User: How does this nanobody sit on its target, a bacterial CHC2-type zinc finger domain-containing protein?

Target: MARIPEQEIERLKAEVSLQRLVEAKGVTLARQGKDWLGCCPFHADRTPSLVVSPGKNLWYCLGACATGGTVIDWVMKAERVSFRHAVELLRNDAPLTGPVVRQATVPKLAAPVGAGQSDHRRRGRR

Starting nanobody: QVQLQESGGGLVQAGGSLRLSCATSTHISDDDIMAWFRQAPGKEREFVAVLIVSSDITDYANSVKNRFTISRDNAKNTVYLQMNSLKPEDTAVYYCAADKWSGAHLSEEDAANWGQGTQVTVSS

Co-folded model of the target and the binder:
Amino acid sequence: MARIPEQEIERLKAEVSLQRLVEAKGVTLARQGKDWLGCCPFHADRTPSLVVSPGKNLWYCLGACATGGTVIDWVMKAERVSFRHAVELLRNDAPLTGPVVRQATVPKLAAPVGAGQSDHRRRGRR
Amino acid sequence: QVQLQESGGGLVQAGGSLRLSCATSTHISDDDIMAWFRQAPGKEREFVAVLIVSSDITDYANSVKNRFTISRDNAKNTVYLQMNSLKPEDTAVYYCAADKWSGAHLSEEDAANWGQGTQVTVSS
């Protein structure tokens, strides 16, 4: 079970700029409305398929990836590391993190859920 | 939980056009990602088109580019797929799908909400 405080996770998701991480990975982004568009580094595709929303601080890859997430999800995929390792990388990368604006509080325990398979005994929730 | 209902499928001659509709049970918002997929018998479901609602960014599978157009009408809670210059290889069940921008995902593939599908048959 990961012992990363929930408040730390929320801080990273709110304060680390995804756009800067994406650009640091070498992705050229072009503005389109509220969002930014570039070529996804995670699949072999020459068309712009990566959408970065600075307002939401989220990314989504169109087409073959059909996935997205937060800055943590980005680092997990970009560096091929676990959730815990991704959090450690984000803590230690001062040029890519914003200032800490809140004091830490007593966090709730959080554990990654590794269930990526189809639900075989659940009622139709999705 | 959003419910999606496709309509507008049918039989059409090659070179013809159809417009598919996808009615959503909830308002279409800036958090939504709307898509069309299709599945021919014995084949895997394949991507057709996607729309990012917040920015109107669209993308298409190469096989349908310049023939199909995804669009939306928020007042009617409806997403459309305009299909022109139809070919027999476009024959499939077409599914509307909805996903959301979410900070709750941890890089796992979540099932999008799917409609039941509408059959499109293109005769040669």

Advisor: All structures and binding outcomes here are predictions, with no measured affinities behind them. Numbering is sequential along each chain, not by an antibody scheme.

The binder's CDR2 lies across target strands, with Ser54 and Ser55 hydrogen-bonding to target Asp35. In CDR3, Trp101 rests against target Val51, Ser53, Lys56 and Leu58 through Tyr60. In CDR1, Asp30 forms a salt bridge with target Lys34.

User: What do S55Q and I57R do in CDR2?

Advisor: Predicted binding is reduced, so the starting design stays. Binder Ser55 bonds to target Asp35, and Ile57 nestles against target Gln32, Leu37 and Val51. The variant cannot be placed reliably, so its contacts are unknown. A charged arginine may suit that largely nonpolar patch poorly, but either substitution could be responsible.

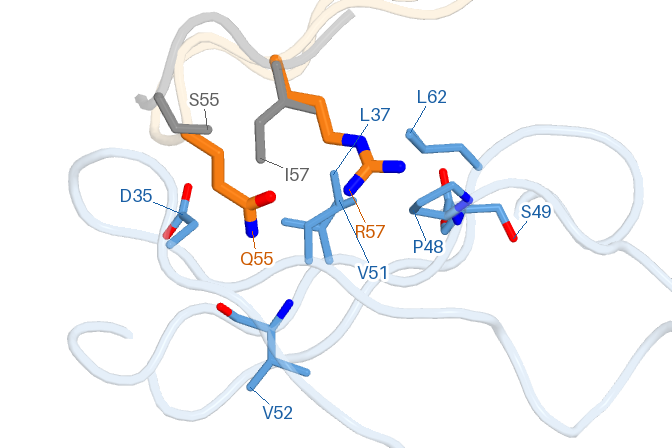
I57R and S55Q overlaid on the earlier pose near target Asp35, Leu37 and Val51, with old side chains gray, new ones orange and target residues blue. In every panel, a dashed line is a polar contact in that particular model; the discussion ignores those that don't recur across predictions.

User: And S102T with E108W, in CDR3?

Advisor: Computed binding goes up sharply, and this becomes the working design. Binder Thr102 grazes target Leu58, as serine does, while Trp108 brushes target Tyr60, where glutamate has no stable contact. The pose shifts and other contacts with target Tyr60 and Gly63 disappear, so the contacts don't explain the gain.

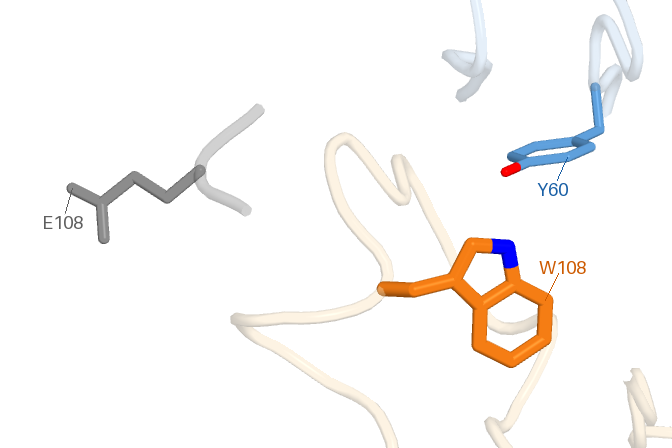
E108W beside target Tyr60, with the old binder overlaid on the new pose.

User: What about I57V in CDR2 and L106T in CDR3?

Advisor: Predicted binding is improved, and both carry forward. The smaller binder Val57 keeps isoleucine's partners. Thr106 meets target Arg122 and Arg123, whereas leucine skims target Ala66 and Thr67. The pose moves again, bringing binder Ile33 and Ile52 against target Tyr60. That reseating may help, though neither substitution can be credited alone.

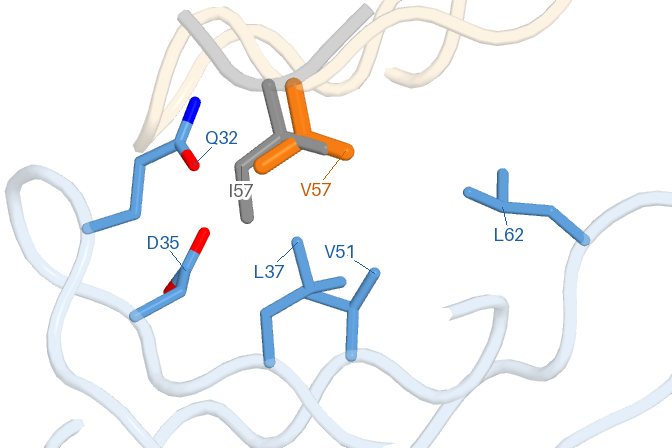
I57V among target Gln32, Leu37 and Val51.

User: Suppose D56T comes with V57I, restoring that CDR2 isoleucine?

Advisor: Predicted binding is essentially unchanged, and neither is kept. Binder Thr56 loses aspartate's faint touch on target Gln32, while Ile57 keeps target Gln32 and Val51 but loses Leu37. Either branched hydrophobic residue seems acceptable at 57.

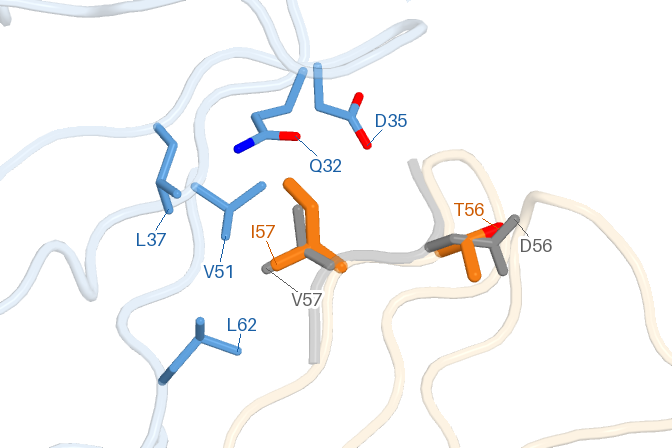
V57I and D56T near target Gln32, Leu37 and Val51.

User: How does I52L in CDR2 fare with D99Q in CDR3?

Advisor: Computed binding goes up, giving a new working design. Binder Leu52 keeps target Val51 but gives up Tyr60 and Leu62, the latter now met by binder Val57. Gln99 trades aspartate's salt bridge with target Arg125 for a light touch on Tyr60. These mostly lost contacts offer no clear explanation.

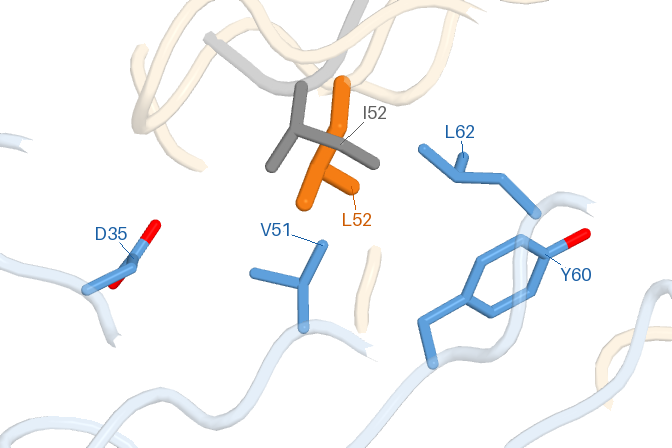
I52L with target Val51, Tyr60 and Leu62.

User: What does S55T do alone?

Advisor: It reduces predicted binding and is dropped. Binder Thr55 still lies against target Gln32 and Asp35, but serine's hydrogen bond to Asp35 is gone, and binder Val57 loses target Val51. The extra methyl group probably keeps the hydroxyl from lining up.

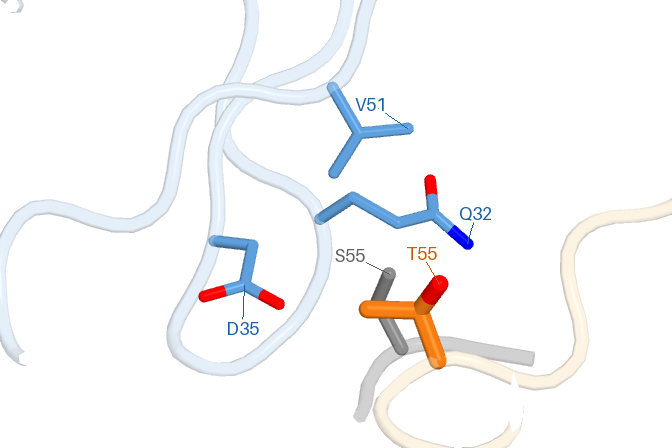
S55T beside target Gln32 and Asp35.

User: And S54L with D59T, both in CDR2?

Advisor: Computed binding goes down steeply, so the working design stands. Binder Leu54 leans on target Lys56 and has no hydroxyl to replace serine's bond to Asp35. Binder Trp101 also loses target Asp35. Thr59 keeps target Leu62 and removes a negative charge near target Asp45, which should be harmless, so position 54 is the likelier cause.

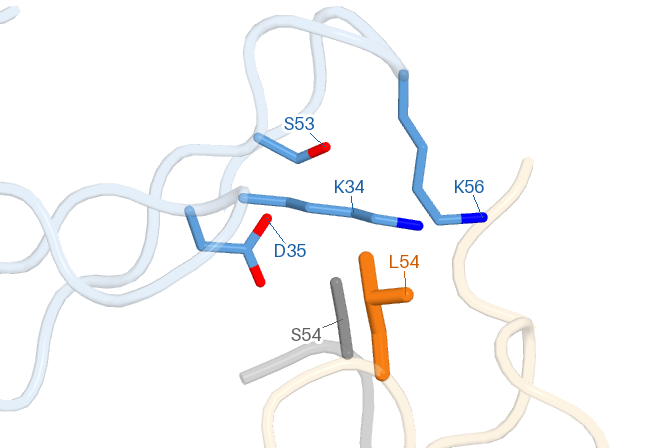
S54L near target Asp35 and Lys56.

User: What happens with W101Y and T106Y in CDR3?

Advisor: Predicted binding is greatly reduced, and both are discarded. Binder Tyr101 covers much of tryptophan's site but loses target Asp35, and hydrogen-bonds to target Ser53 and the Leu58 backbone instead of the Trp59 backbone. Tyr106 only grazes target Ala66, losing threonine's bond to the target Gly68 backbone in the current model. Either change could be costly.

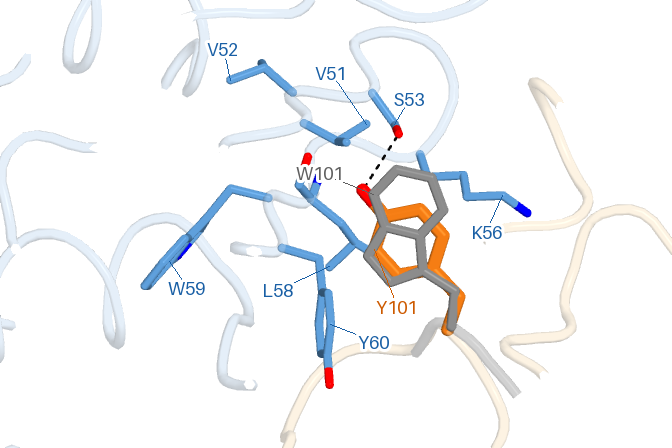
W101Y among target Ser53, Leu58, Trp59 and Tyr60.

User: How about D59H with Q99Y?

Advisor: They leave predicted binding about unchanged and are not adopted. Binder His59 removes aspartate's like-charge pairing with target Asp45 and adds target Thr47 and Gly63 to its Leu62 contact. Tyr99, like glutamine, just skims target Tyr60. Binder Trp101 loses target Asp35, so gains and losses may cancel.

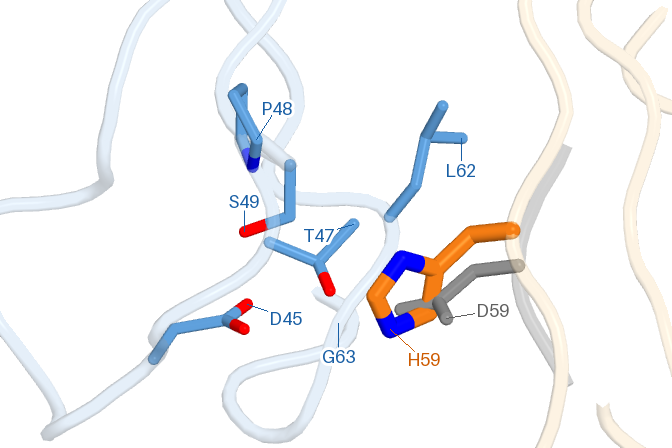
D59H near target Asp45, Thr47, Leu62 and Gly63.

User: What comes of V50I and S54T in CDR2?

Advisor: Computed binding goes down, and the working design is retained. Binder Ile50 adds target Tyr60 to valine's Leu62 contact. Thr54, however, only brushes target Lys34 and Asp35, without serine's hydrogen bond, and binder Trp101 loses Asp35. As with leucine at 54, the missing bond is a plausible cause, though not an isolated one.

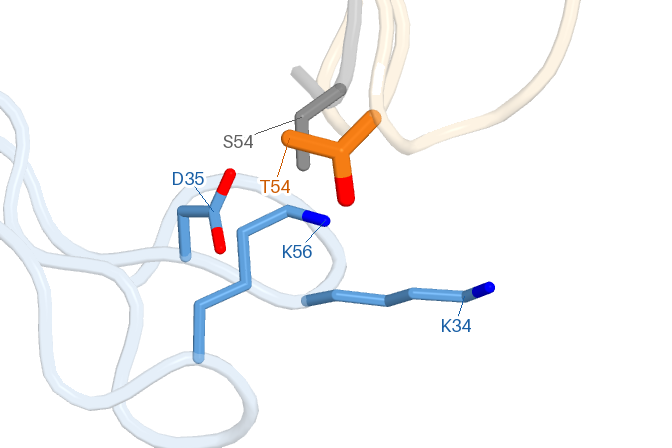
S54T beside target Lys34 and Asp35.

User: And D59Y by itself?

Advisor: Predicted binding is improved, and this variant becomes the working design. Where binder Asp59 puts a negative charge near target Asp45, tyrosine offers a hydrogen bond, and its ring spreads over target Thr47, Ser49, Leu62 and Gly63. Binder Leu52 regains target Leu62, and Gln99 bonds to target Tyr60. Charge relief alone may not suffice, since the threonine and histidine variants bring no gain, albeit with other substitutions present.

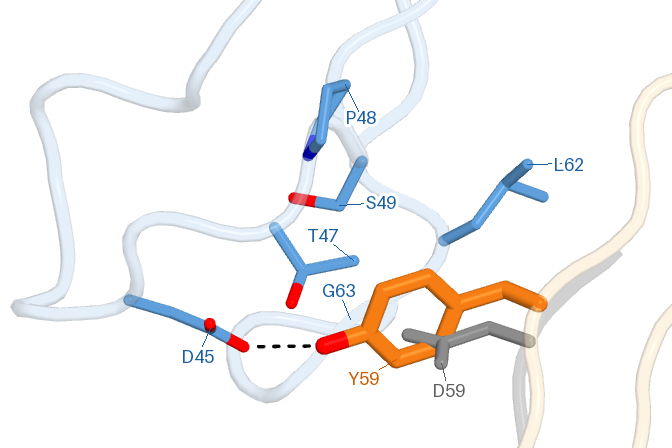
D59Y with target Asp45, Thr47, Ser49 and Leu62.

User: What if T106L and W108E restore those starting CDR3 residues?

Advisor: Computed binding goes down by a wide margin, so both are rejected. In the working design, binder Thr106 now rests on target Tyr60 and bonds to it through its backbone, and Trp108 hydrogen-bonds to it too. Leu106 merely grazes target Gly68, and Glu108 finds no lasting partner. The pose shifts and binder Gln99 also loses its bond, suggesting that the grip around target Tyr60 matters.

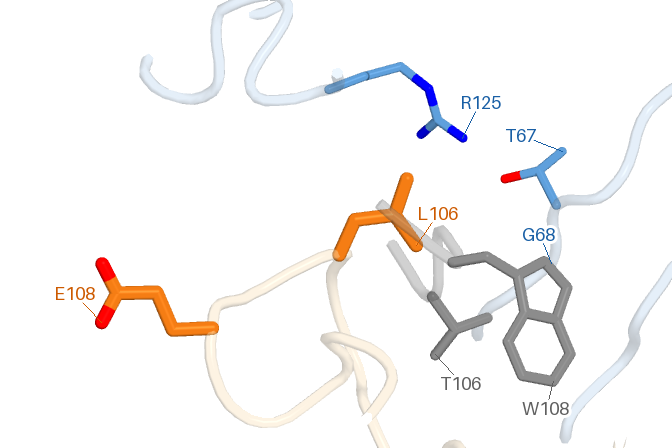
T106L and W108E with target Thr67, Gly68 and Arg125, the old binder overlaid on the new pose.

User: What about L52Q with T106F?

Advisor: Predicted binding is strongly reduced, and neither is taken forward. Binder Gln52 keeps leucine's contacts with target Val51 and Leu62, but Phe106 leaves target Tyr60 for Gly68. Binder Ser55 also loses its bond to target Asp35. Bulk at 106 looks unfavorable, although each such variant carries a second substitution.

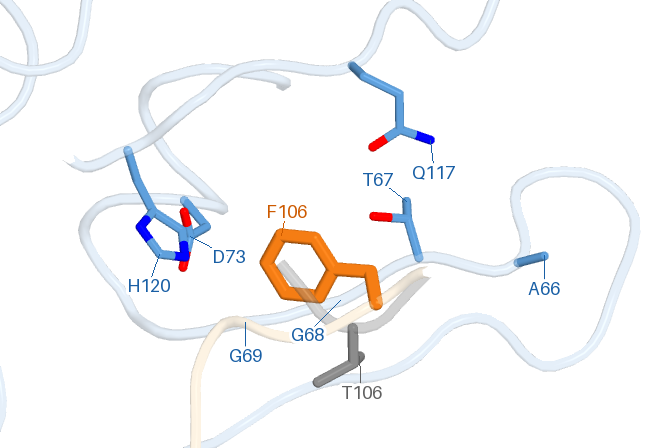
T106F near target Ala66, Thr67 and Gly68.

User: And D31T in CDR1 with G103L in CDR3?

Advisor: Computed binding goes down heavily, leaving the working design in place. Binder Thr31 cannot keep aspartate's salt bridge with target Lys56. Leu103 has no persistent contact, whereas glycine skims target Leu58, Gly69 and Thr70. Binder Ala104 gains contacts with target Tyr60, Thr67 and Gly68, hinting at a rearranged loop. Lost charge, lost glycine flexibility or both may be responsible.

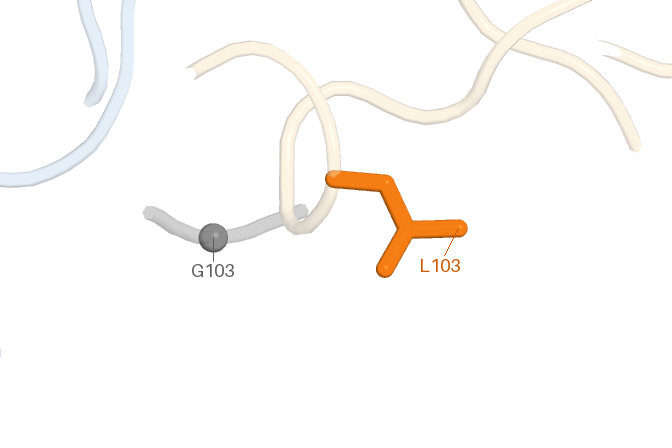
G103L with the old binder overlaid on the new pose, and no target residue near enough to draw.

User: What does L52N do alone?

Advisor: Predicted binding is roughly unchanged, and leucine stays. Binder Asn52 keeps target Leu62 but loses Val51. Binder Ser55 bonds to target Asp35 through its backbone instead, and His105 picks up target Tyr60 and Thr67. Position 52 apparently tolerates a polar residue, which points suspicion toward Phe106 in the Gln52 variant.

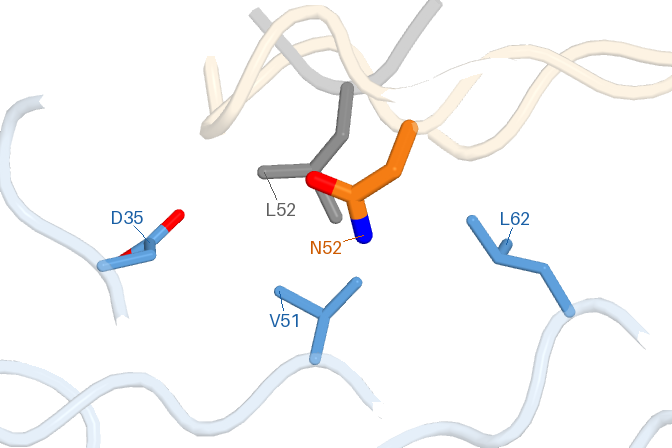
L52N near target Val51 and Leu62.

User: And V50P in CDR2 with W101F in CDR3?

Advisor: Predicted binding is reduced, so neither is kept. Binder Pro50 still meets target Leu62. Phe101 retains most of tryptophan's partners but loses target Asp35 and, lacking a ring NH, the bond to the target Trp59 backbone. Binder Gln99 loses its bond to target Tyr60. The smaller ring may be responsible, though proline could also distort the binder's backbone.

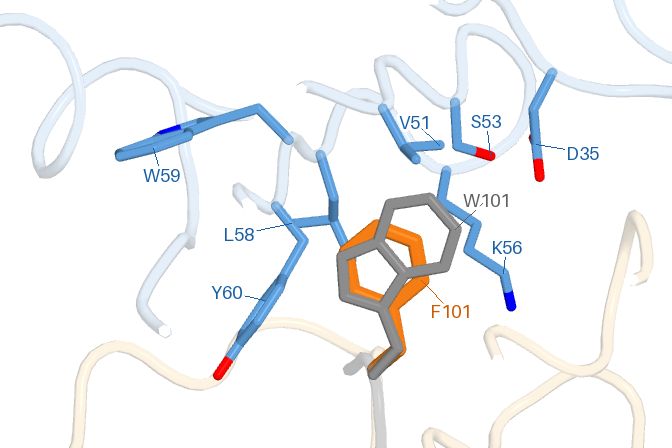
W101F among target Ser53, Leu58, Trp59 and Tyr60.

User: Which design is best overall?

Advisor: The one reached with D59Y, which also carries I52L, I57V, D99Q, S102T, L106T and E108W. Its predicted binding is greatly improved over the start, and its interface is modelled with confidence.

Final nanobody: QVQLQESGGGLVQAGGSLRLSCATSTHISDDDIMAWFRQAPGKEREFVAVLLVSSDVTYYANSVKNRFTISRDNAKNTVYLQMNSLKPEDTAVYYCAAQKWTGAHTSWEDAANWGQGTQVTVSS

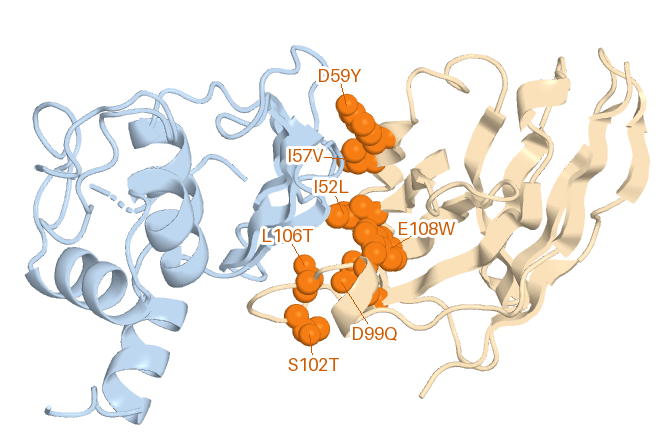
The whole final complex, target pale blue and binder pale orange, with side chains that differ from the start as orange spheres.

User: What does this target want from a binder?

Advisor: The predictions favor small serines at binder 54 and 55 to bond with target Asp35, a branched hydrophobic residue at 57 over target Leu37 and Val51, and tyrosine at 59 to bond with target Asp45 and cover Leu62. They favor tryptophan at binder 101, spanning the target strands and bonding to the Trp59 backbone, with binder Gln99, Thr106 and Trp108 gathered around target Tyr60. Binder Asp30 and Asp31 complement target Lys34 and Lys56, while binder position 52 is more forgiving.

They disfavor enlarging either serine or keeping an acid at 59. Smaller rings at 101, bulk at 103 or 106, arginine at 57 and losing Asp31 also look worth avoiding, though that evidence comes from paired substitutions.